Side-chain swaps in a minibinder against a Lachnospiraceae DNA methylase

Target, a DNA methylase from Lachnospiraceae (possibly a single domain): MRKYKLISALAEETAKEVVRNEESWRRYLNTASRLYKYPFKEQLLIYAQRPDATACASIEIWNEKMHCWVNKGAKGIALIDEDSFSGLKYVFDISDVHKARKIGQFPNLWEMREEHMEAVISRLEKTYGDTDREAGFVGRIREIAGRIAEDCYKELTVLRTISQSITRCRLQP

Starting minibinder, 71 residues: MKKKERRKKFEENIREMIKFLKKGYKDKFSDETEEKILKILREFDDDDLDDDVYKVIYNILLYIFFEIFIR

Co-folded model of the target and the binder:
Amino acid sequence: MRKYKLISALAEETAKEVVRNEESWRRYLNTASRLYKYPFKEQLLIYAQRPDATACASIEIWNEKMHCWVNKGAKGIALIDEDSFSGLKYVFDISDVHKARKIGQFPNLWEMREEHMEAVISRLEKTYGDTDREAGFVGRIREIAGRIAEDCYKELTVLRTISQSITRCRLQP
Amino acid sequence: MKKKERRKKFEENIREMIKFLKKGYKDKFSDETEEKILKILREFDDDDLDDDVYKVIYNILLYIFFEIFIR
């Protein structure tokens, strides 16, 4: 299916785009943090098609669980569904639906709370080292992430050096 | 049982993220890199992992990916 191939390519292209720079990453985080339960590929596709999305669900869930109706003319967000005939499924953001007058309810939007952030960061500090409390939660997270990333780079550097040494030895019989 | 299932599904999602991103950044990942990333989740007992904690961990993992791929 041609649309299936386009949507699949969009996920791959979006993955490269979101890691291109800090600004692209921050835009992606605004969407992805609320969608952590979705598979990564679906998070990328929602971000690519509706970067301002806050709460997405299928039309069946909106109708049956939330008693909300998709607005006339709204476009669905295309996701990959390998089990369907087309290979695609569709979800709609809350901005594209409206409540049934008496019984419709929008889902509550989850917000990250500072107490949860501090608890996680403090536990990780025991393993990865203290962070600067004046850097704020994002800065402290980046300090820990940087330490883990540096360890990964150090391992790659060592392996490359060993490989180069082996290659040099073989060239000098 | 249910708590172990949630952890397993979360780990599978993280492994899919790594698999998807490795296609563009092959030289930045070793088998040890994936293990180090997933070790973060091992700092938490199953009883400590609720939706709020998983969300924070997910955001931390996203920043780790940023540091690996962008820097």

The site was largely helical. Binder helix 1 lay against target Ala15, Pro39 and Phe40, and helix 2 ran past target Leu124, Cys152 and Glu155. Helix 3 made the broadest contact, between target Trp25, Ala32 and Tyr36 on one side and Val120, Ile141 and Ala145 on the other. All structures and binding outcomes here were computed predictions, not measurements.

Trial 1 combined F44M, D48N and F66Y, and the prediction read as a probable loss in affinity against the starting design. Binder Phe44 had rested on target Val120, Arg123 and Leu124, binder Asp48 had formed a salt bridge with target Arg123, and binder Phe66 had met target Glu22 and Trp25. The variant could not be placed reliably, so its contacts offered no explanation, and it was dropped.

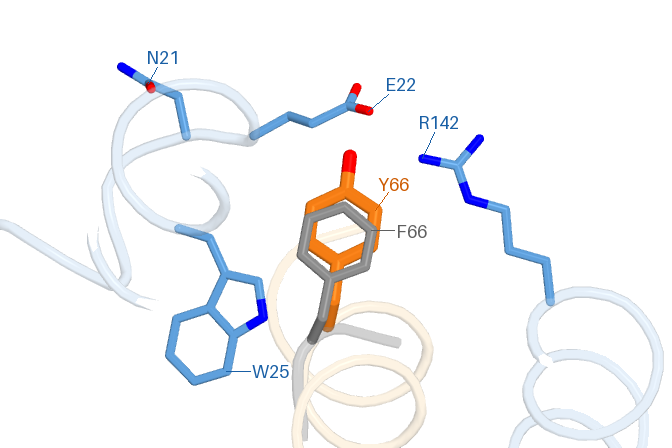
F66Y near target Asn21, Glu22, Trp25 and Arg142, with the old side chain gray, the new one orange and target residues blue. These views use one predicted model apiece and draw its polar contacts as dashes; the text counts only contacts that most of the models share.

Trial 2 tried K36I, and modeled binding rose. In binder helix 2, Lys36 had touched target Asp151 and Cys152 and formed a salt bridge with Glu155. Isoleucine contacted the same residues without a charge, and neighboring binder Ile37 gained contact with target Cys152. Nonpolar packing may have been worth more here than the ion pair. The swap was kept.

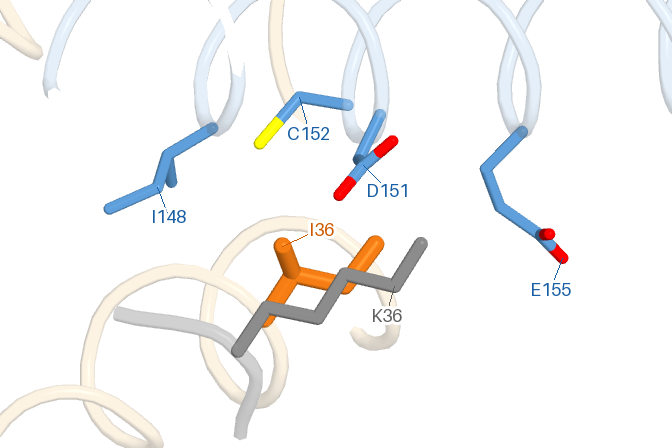
K36I near target Ile148, Asp151, Cys152 and Glu155.

In trial 3, the predicted effect of E32N, I37L and Y63F on binding was neutral. Binder Asn32 replaced a like-charge approach to target Glu155 with a hydrogen bond, while binder Leu37 only grazed target Cys152. Binder Phe63 retained target Ile141 and Arg142 and added Leu29. Gains and losses may have canceled, and none of these swaps was retained.

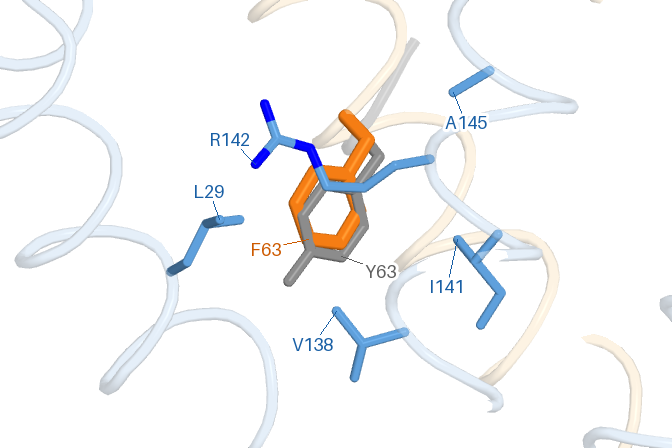
Y63F near target Leu29, Ile141 and Arg142.

Trial 4, F69N, read as a large loss in predicted affinity and was discarded. Near the end of binder helix 3, Phe69 had covered target Val19, whereas asparagine found no stable partner. A small polar amide probably could not replace the ring on this hydrophobic spot.

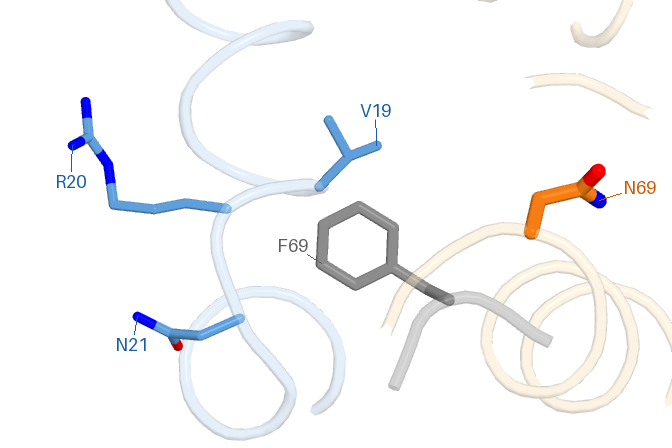
F69N near target Val19, Arg20 and Asn21.

Trial 5 tried E16S, and modeled binding held steady. Glu16 in binder helix 1 had only brushed target Pro39 and Phe40, and serine made no lasting contact, so there was apparently little to lose. The best design so far still carried K36I alone.

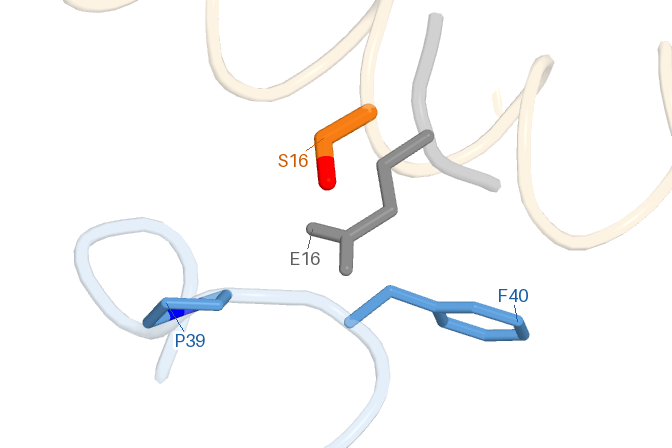
E16S near target Pro39 and Phe40.

In trial 6, the computed effect of Y63E, F66W and E67L on binding was positive. Within binder helix 3, the salt bridge to target Arg142 passed from position 67 to Glu63, where tyrosine had lain against target Ile141 and Arg142. Binder Leu67 met target Ala145 and Ala149, and its backbone hydrogen-bonded to target Tyr153. Binder Trp66 stayed on target Glu22 and Trp25. The arrangement plausibly preserved charge pairing while covering more nonpolar surface, though no swap was isolated. All three were carried forward.

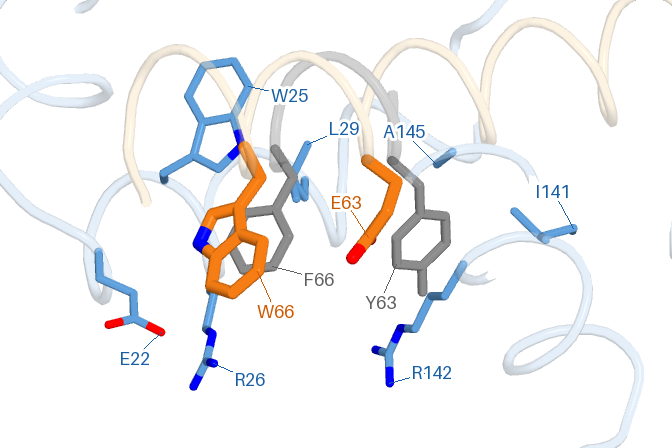
Y63E and F66W near target Glu22, Trp25, Arg26, Arg142 and Ala145.

Trial 7 combined F20R, L21T and E63I, which read as a steep fall in predicted affinity. Binder Arg20 paired with target Glu12 but gave up the ring's contacts with target Ala15 and Val19, and binder Thr21 scarcely reached target Trp25, where leucine had rested. Binder Ile63 lost the bridge to target Arg142 and met Phe137, Val138 and Ile141 instead. The whole binder also shifted, further obscuring each swap's share, and the set was dropped.

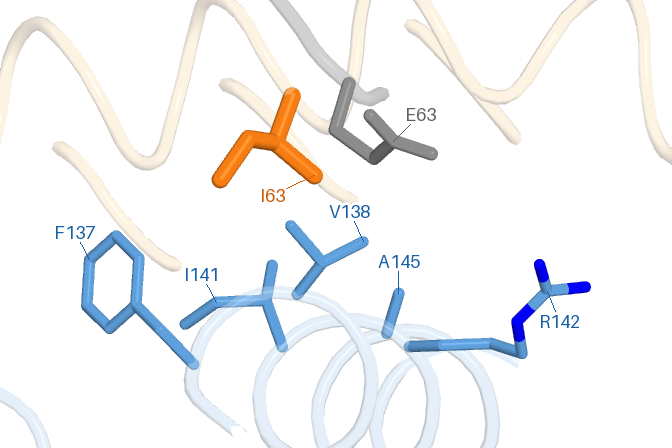
E63I near target Phe137, Val138, Ile141 and Arg142.

Trial 8 tried E43L, and modeled binding dropped. Glu43 in binder helix 2 had contacted target Leu124 and hydrogen-bonded to Thr127. Leucine preserved only the backbone hydrogen bond to target Arg123, suggesting that the polar tip of glutamate was useful here. The glutamate stayed.

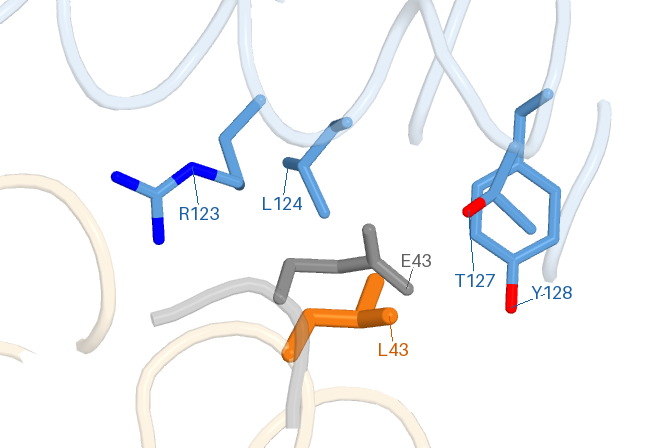
E43L near target Arg123, Leu124, Thr127 and Tyr128.

In trial 9, the predicted effect of I37Q on binding was strongly negative, and it was not kept. Binder Ile37 had sat against target Cys152, but glutamine held no consistent contact, and binder Ile36 lost target Asp151. Since leucine had been tolerated among the swaps of trial 3, the position seemed to favor a hydrophobic side chain.

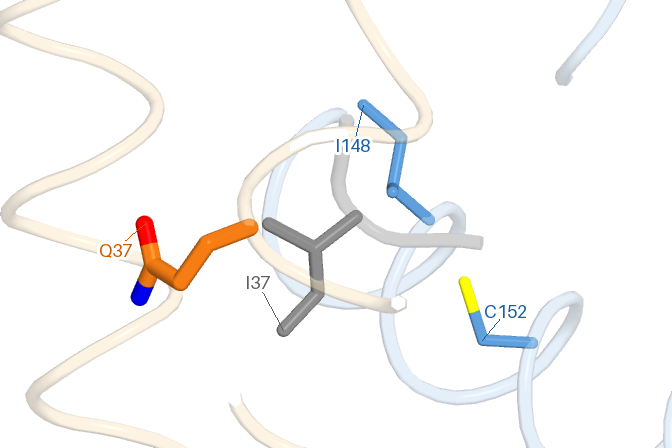
I37Q near target Ile148 and Cys152.

Trial 10 combined F44L, Y58M and I60L, and the prediction pointed to a large loss in affinity. In the binder loop before helix 3, Leu44 kept target Arg123 but lost Val120 and Leu124. Binder Met58 lacked tyrosine's hydrogen bond to target Gln43 and only skimmed Tyr36. Binder Leu60 kept its target partners Ile141, Ile144 and Ala145 and added Leu124. The lost packing and hydrogen bond were plausible causes but could not be separated, and the set was discarded.

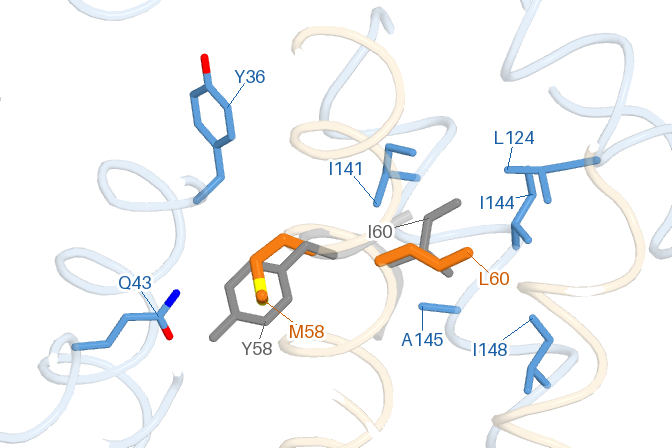
I60L and Y58M near target Tyr36, Gln43, Leu124, Ile141 and Ile144.

Trial 11 tried M17Y, K55Q and I64V, and modeled binding rose. Binder Tyr17 kept methionine's contact with target Phe40 and added hydrogen bonds to target Tyr28 and Gln43. Binder Gln55 retained target Tyr36 and Met112, while binder Val64 added target Ala149 to Ala145 and Ile148. A ring bearing a hydroxyl may have suited the partly aromatic, partly polar patch, but the gain belonged to the group and came despite loss of the bridge from binder Glu63 to target Arg142. All three swaps entered the best design so far.

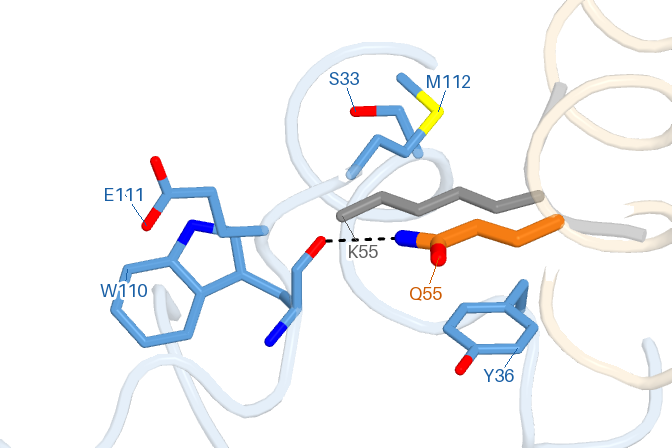
K55Q near target Tyr36, Trp110 and Met112.

In trial 12, the computed effect of D27Q on binding was neutral. Either side chain in this binder loop merely grazed target Leu156, with glutamine also brushing target Arg160. The position appeared peripheral, and the aspartate was retained.

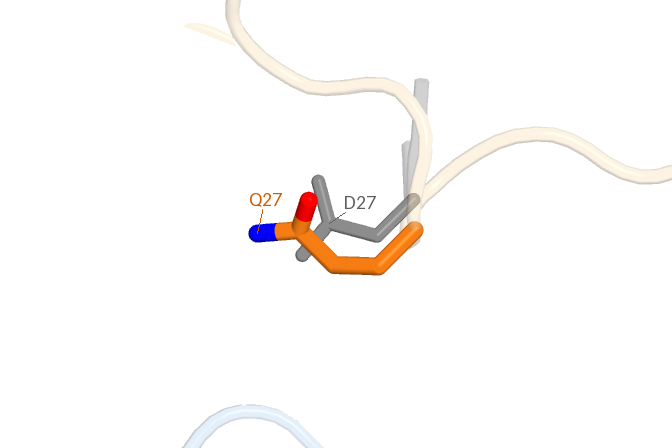
D27Q, with no target residue close enough to be drawn.

Trial 13 combined E16D, D52G and Y58Q, which probably made no real difference to predicted affinity. Binder Asp16 settled against target Phe40, while glycine at binder position 52 lost the contact with target His116. Binder Gln58 preserved tyrosine's hydrogen bonds to target Gln43 and the Ala32 backbone, hinting that the ring was dispensable. None of the swaps was carried forward.

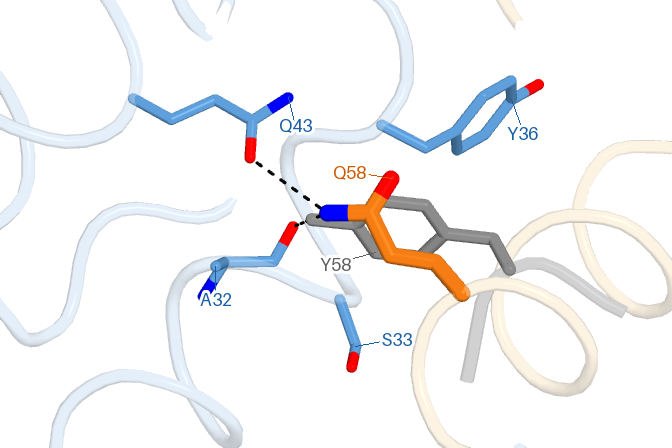
Y58Q near target Ala32, Ser33, Tyr36 and Gln43.

Trial 14 tried Y58N alone, and modeled binding strengthened. Asn58 in binder helix 3 kept the hydrogen bonds to target Gln43 and the Ala32 backbone and still touched Tyr36, though no longer Ser33. Binder Tyr17 lost its bond to target Gln43 and gained contact with Lys41 and Leu44. The short amide may have fitted this polar spot more neatly than tyrosine or glutamine, although the contacts did not fully explain the gain. The swap was kept.

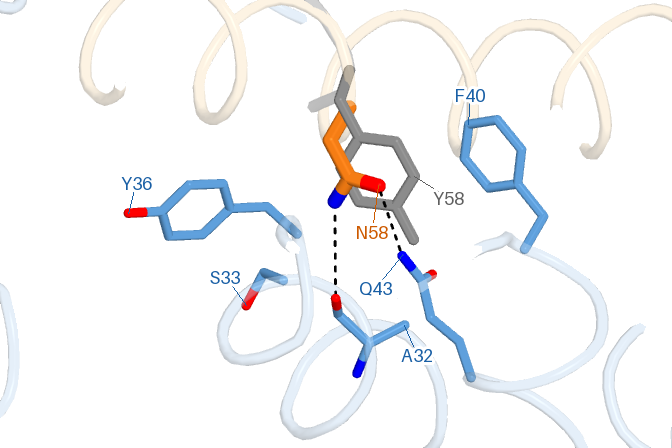
Y58N near target Ala32, Tyr36, Phe40 and Gln43.

In trial 15, the predicted effect of K28I on binding was neutral. Lysine and isoleucine in this binder loop both hardly reached target Leu156, so the added hydrophobicity presumably had little to cover. The swap was not adopted.

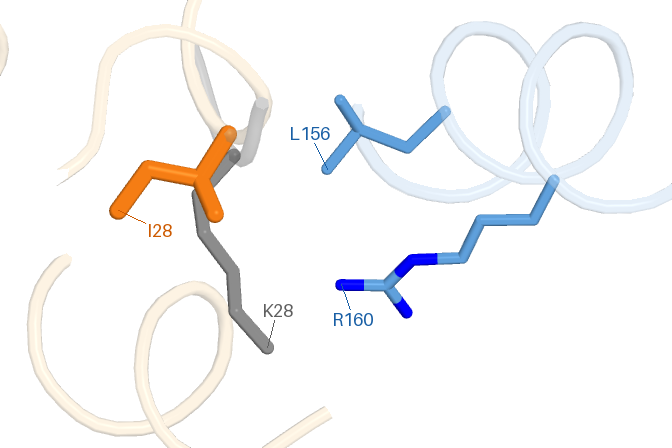
K28I near target Leu156 and Arg160.

Trial 16, R71H, read as no real change in predicted affinity and was not kept. At the binder's C-terminus, histidine maintained contact with target Tyr153 but lost arginine's salt bridge to target Glu150, suggesting that this ion pair contributed little.

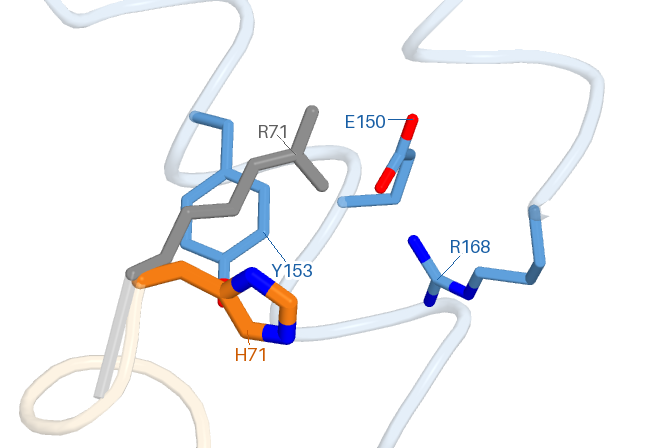
R71H near target Glu150, Tyr153 and Arg168.

The best design overall came from trial 14 and carried M17Y, K36I, K55Q, Y58N, Y63E, I64V, F66W and E67L. It was predicted to bind far better than the starting design, and its interface was modeled with confidence.

Final sequence: MKKKERRKKFEENIREYIKFLKKGYKDKFSDETEEIILKILREFDDDDLDDDVYQVINNILLEVFWLIFIR

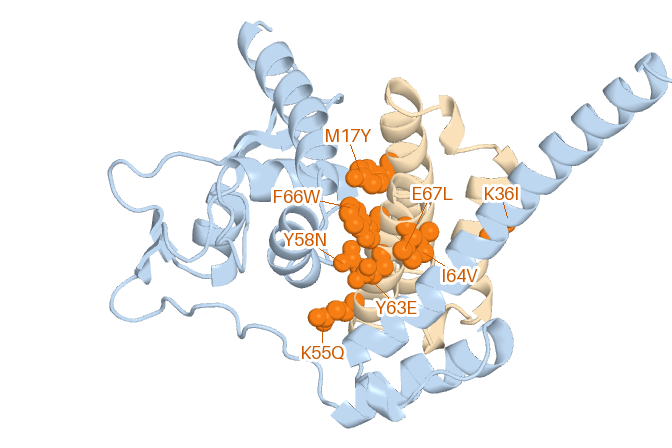
The final complex, with the target pale blue, the binder pale orange and side chains that differ from the start as orange spheres.

Overall, the predictions favored an interface carried by binder helix 3 and flanked by helices 1 and 2. Single swaps supported hydrophobic side chains at binder positions 36 and 37 around target Cys152, and phenylalanine at 69 over target Val19. They also supported well-placed polar groups: binder Glu43 against target Thr127, and the compact binder Asn58 bonded to target Gln43 and the Ala32 backbone. Grouped swaps gave less direct support for aromatic residues at binder positions 17, 20, 44 and 66, aliphatic ones at 64 and 67 near target Ala145, and glutamate at 63, which finally paired with target Arg26 and Arg142.

The predictions disfavored polar amides at binder positions 37 and 69, leucine at 43, and combinations that removed the ring at 20 or 44 together with a polar contact. The swaps tried at the binder's peripheral positions 16, 27, 28 and 71 offered no expected gain.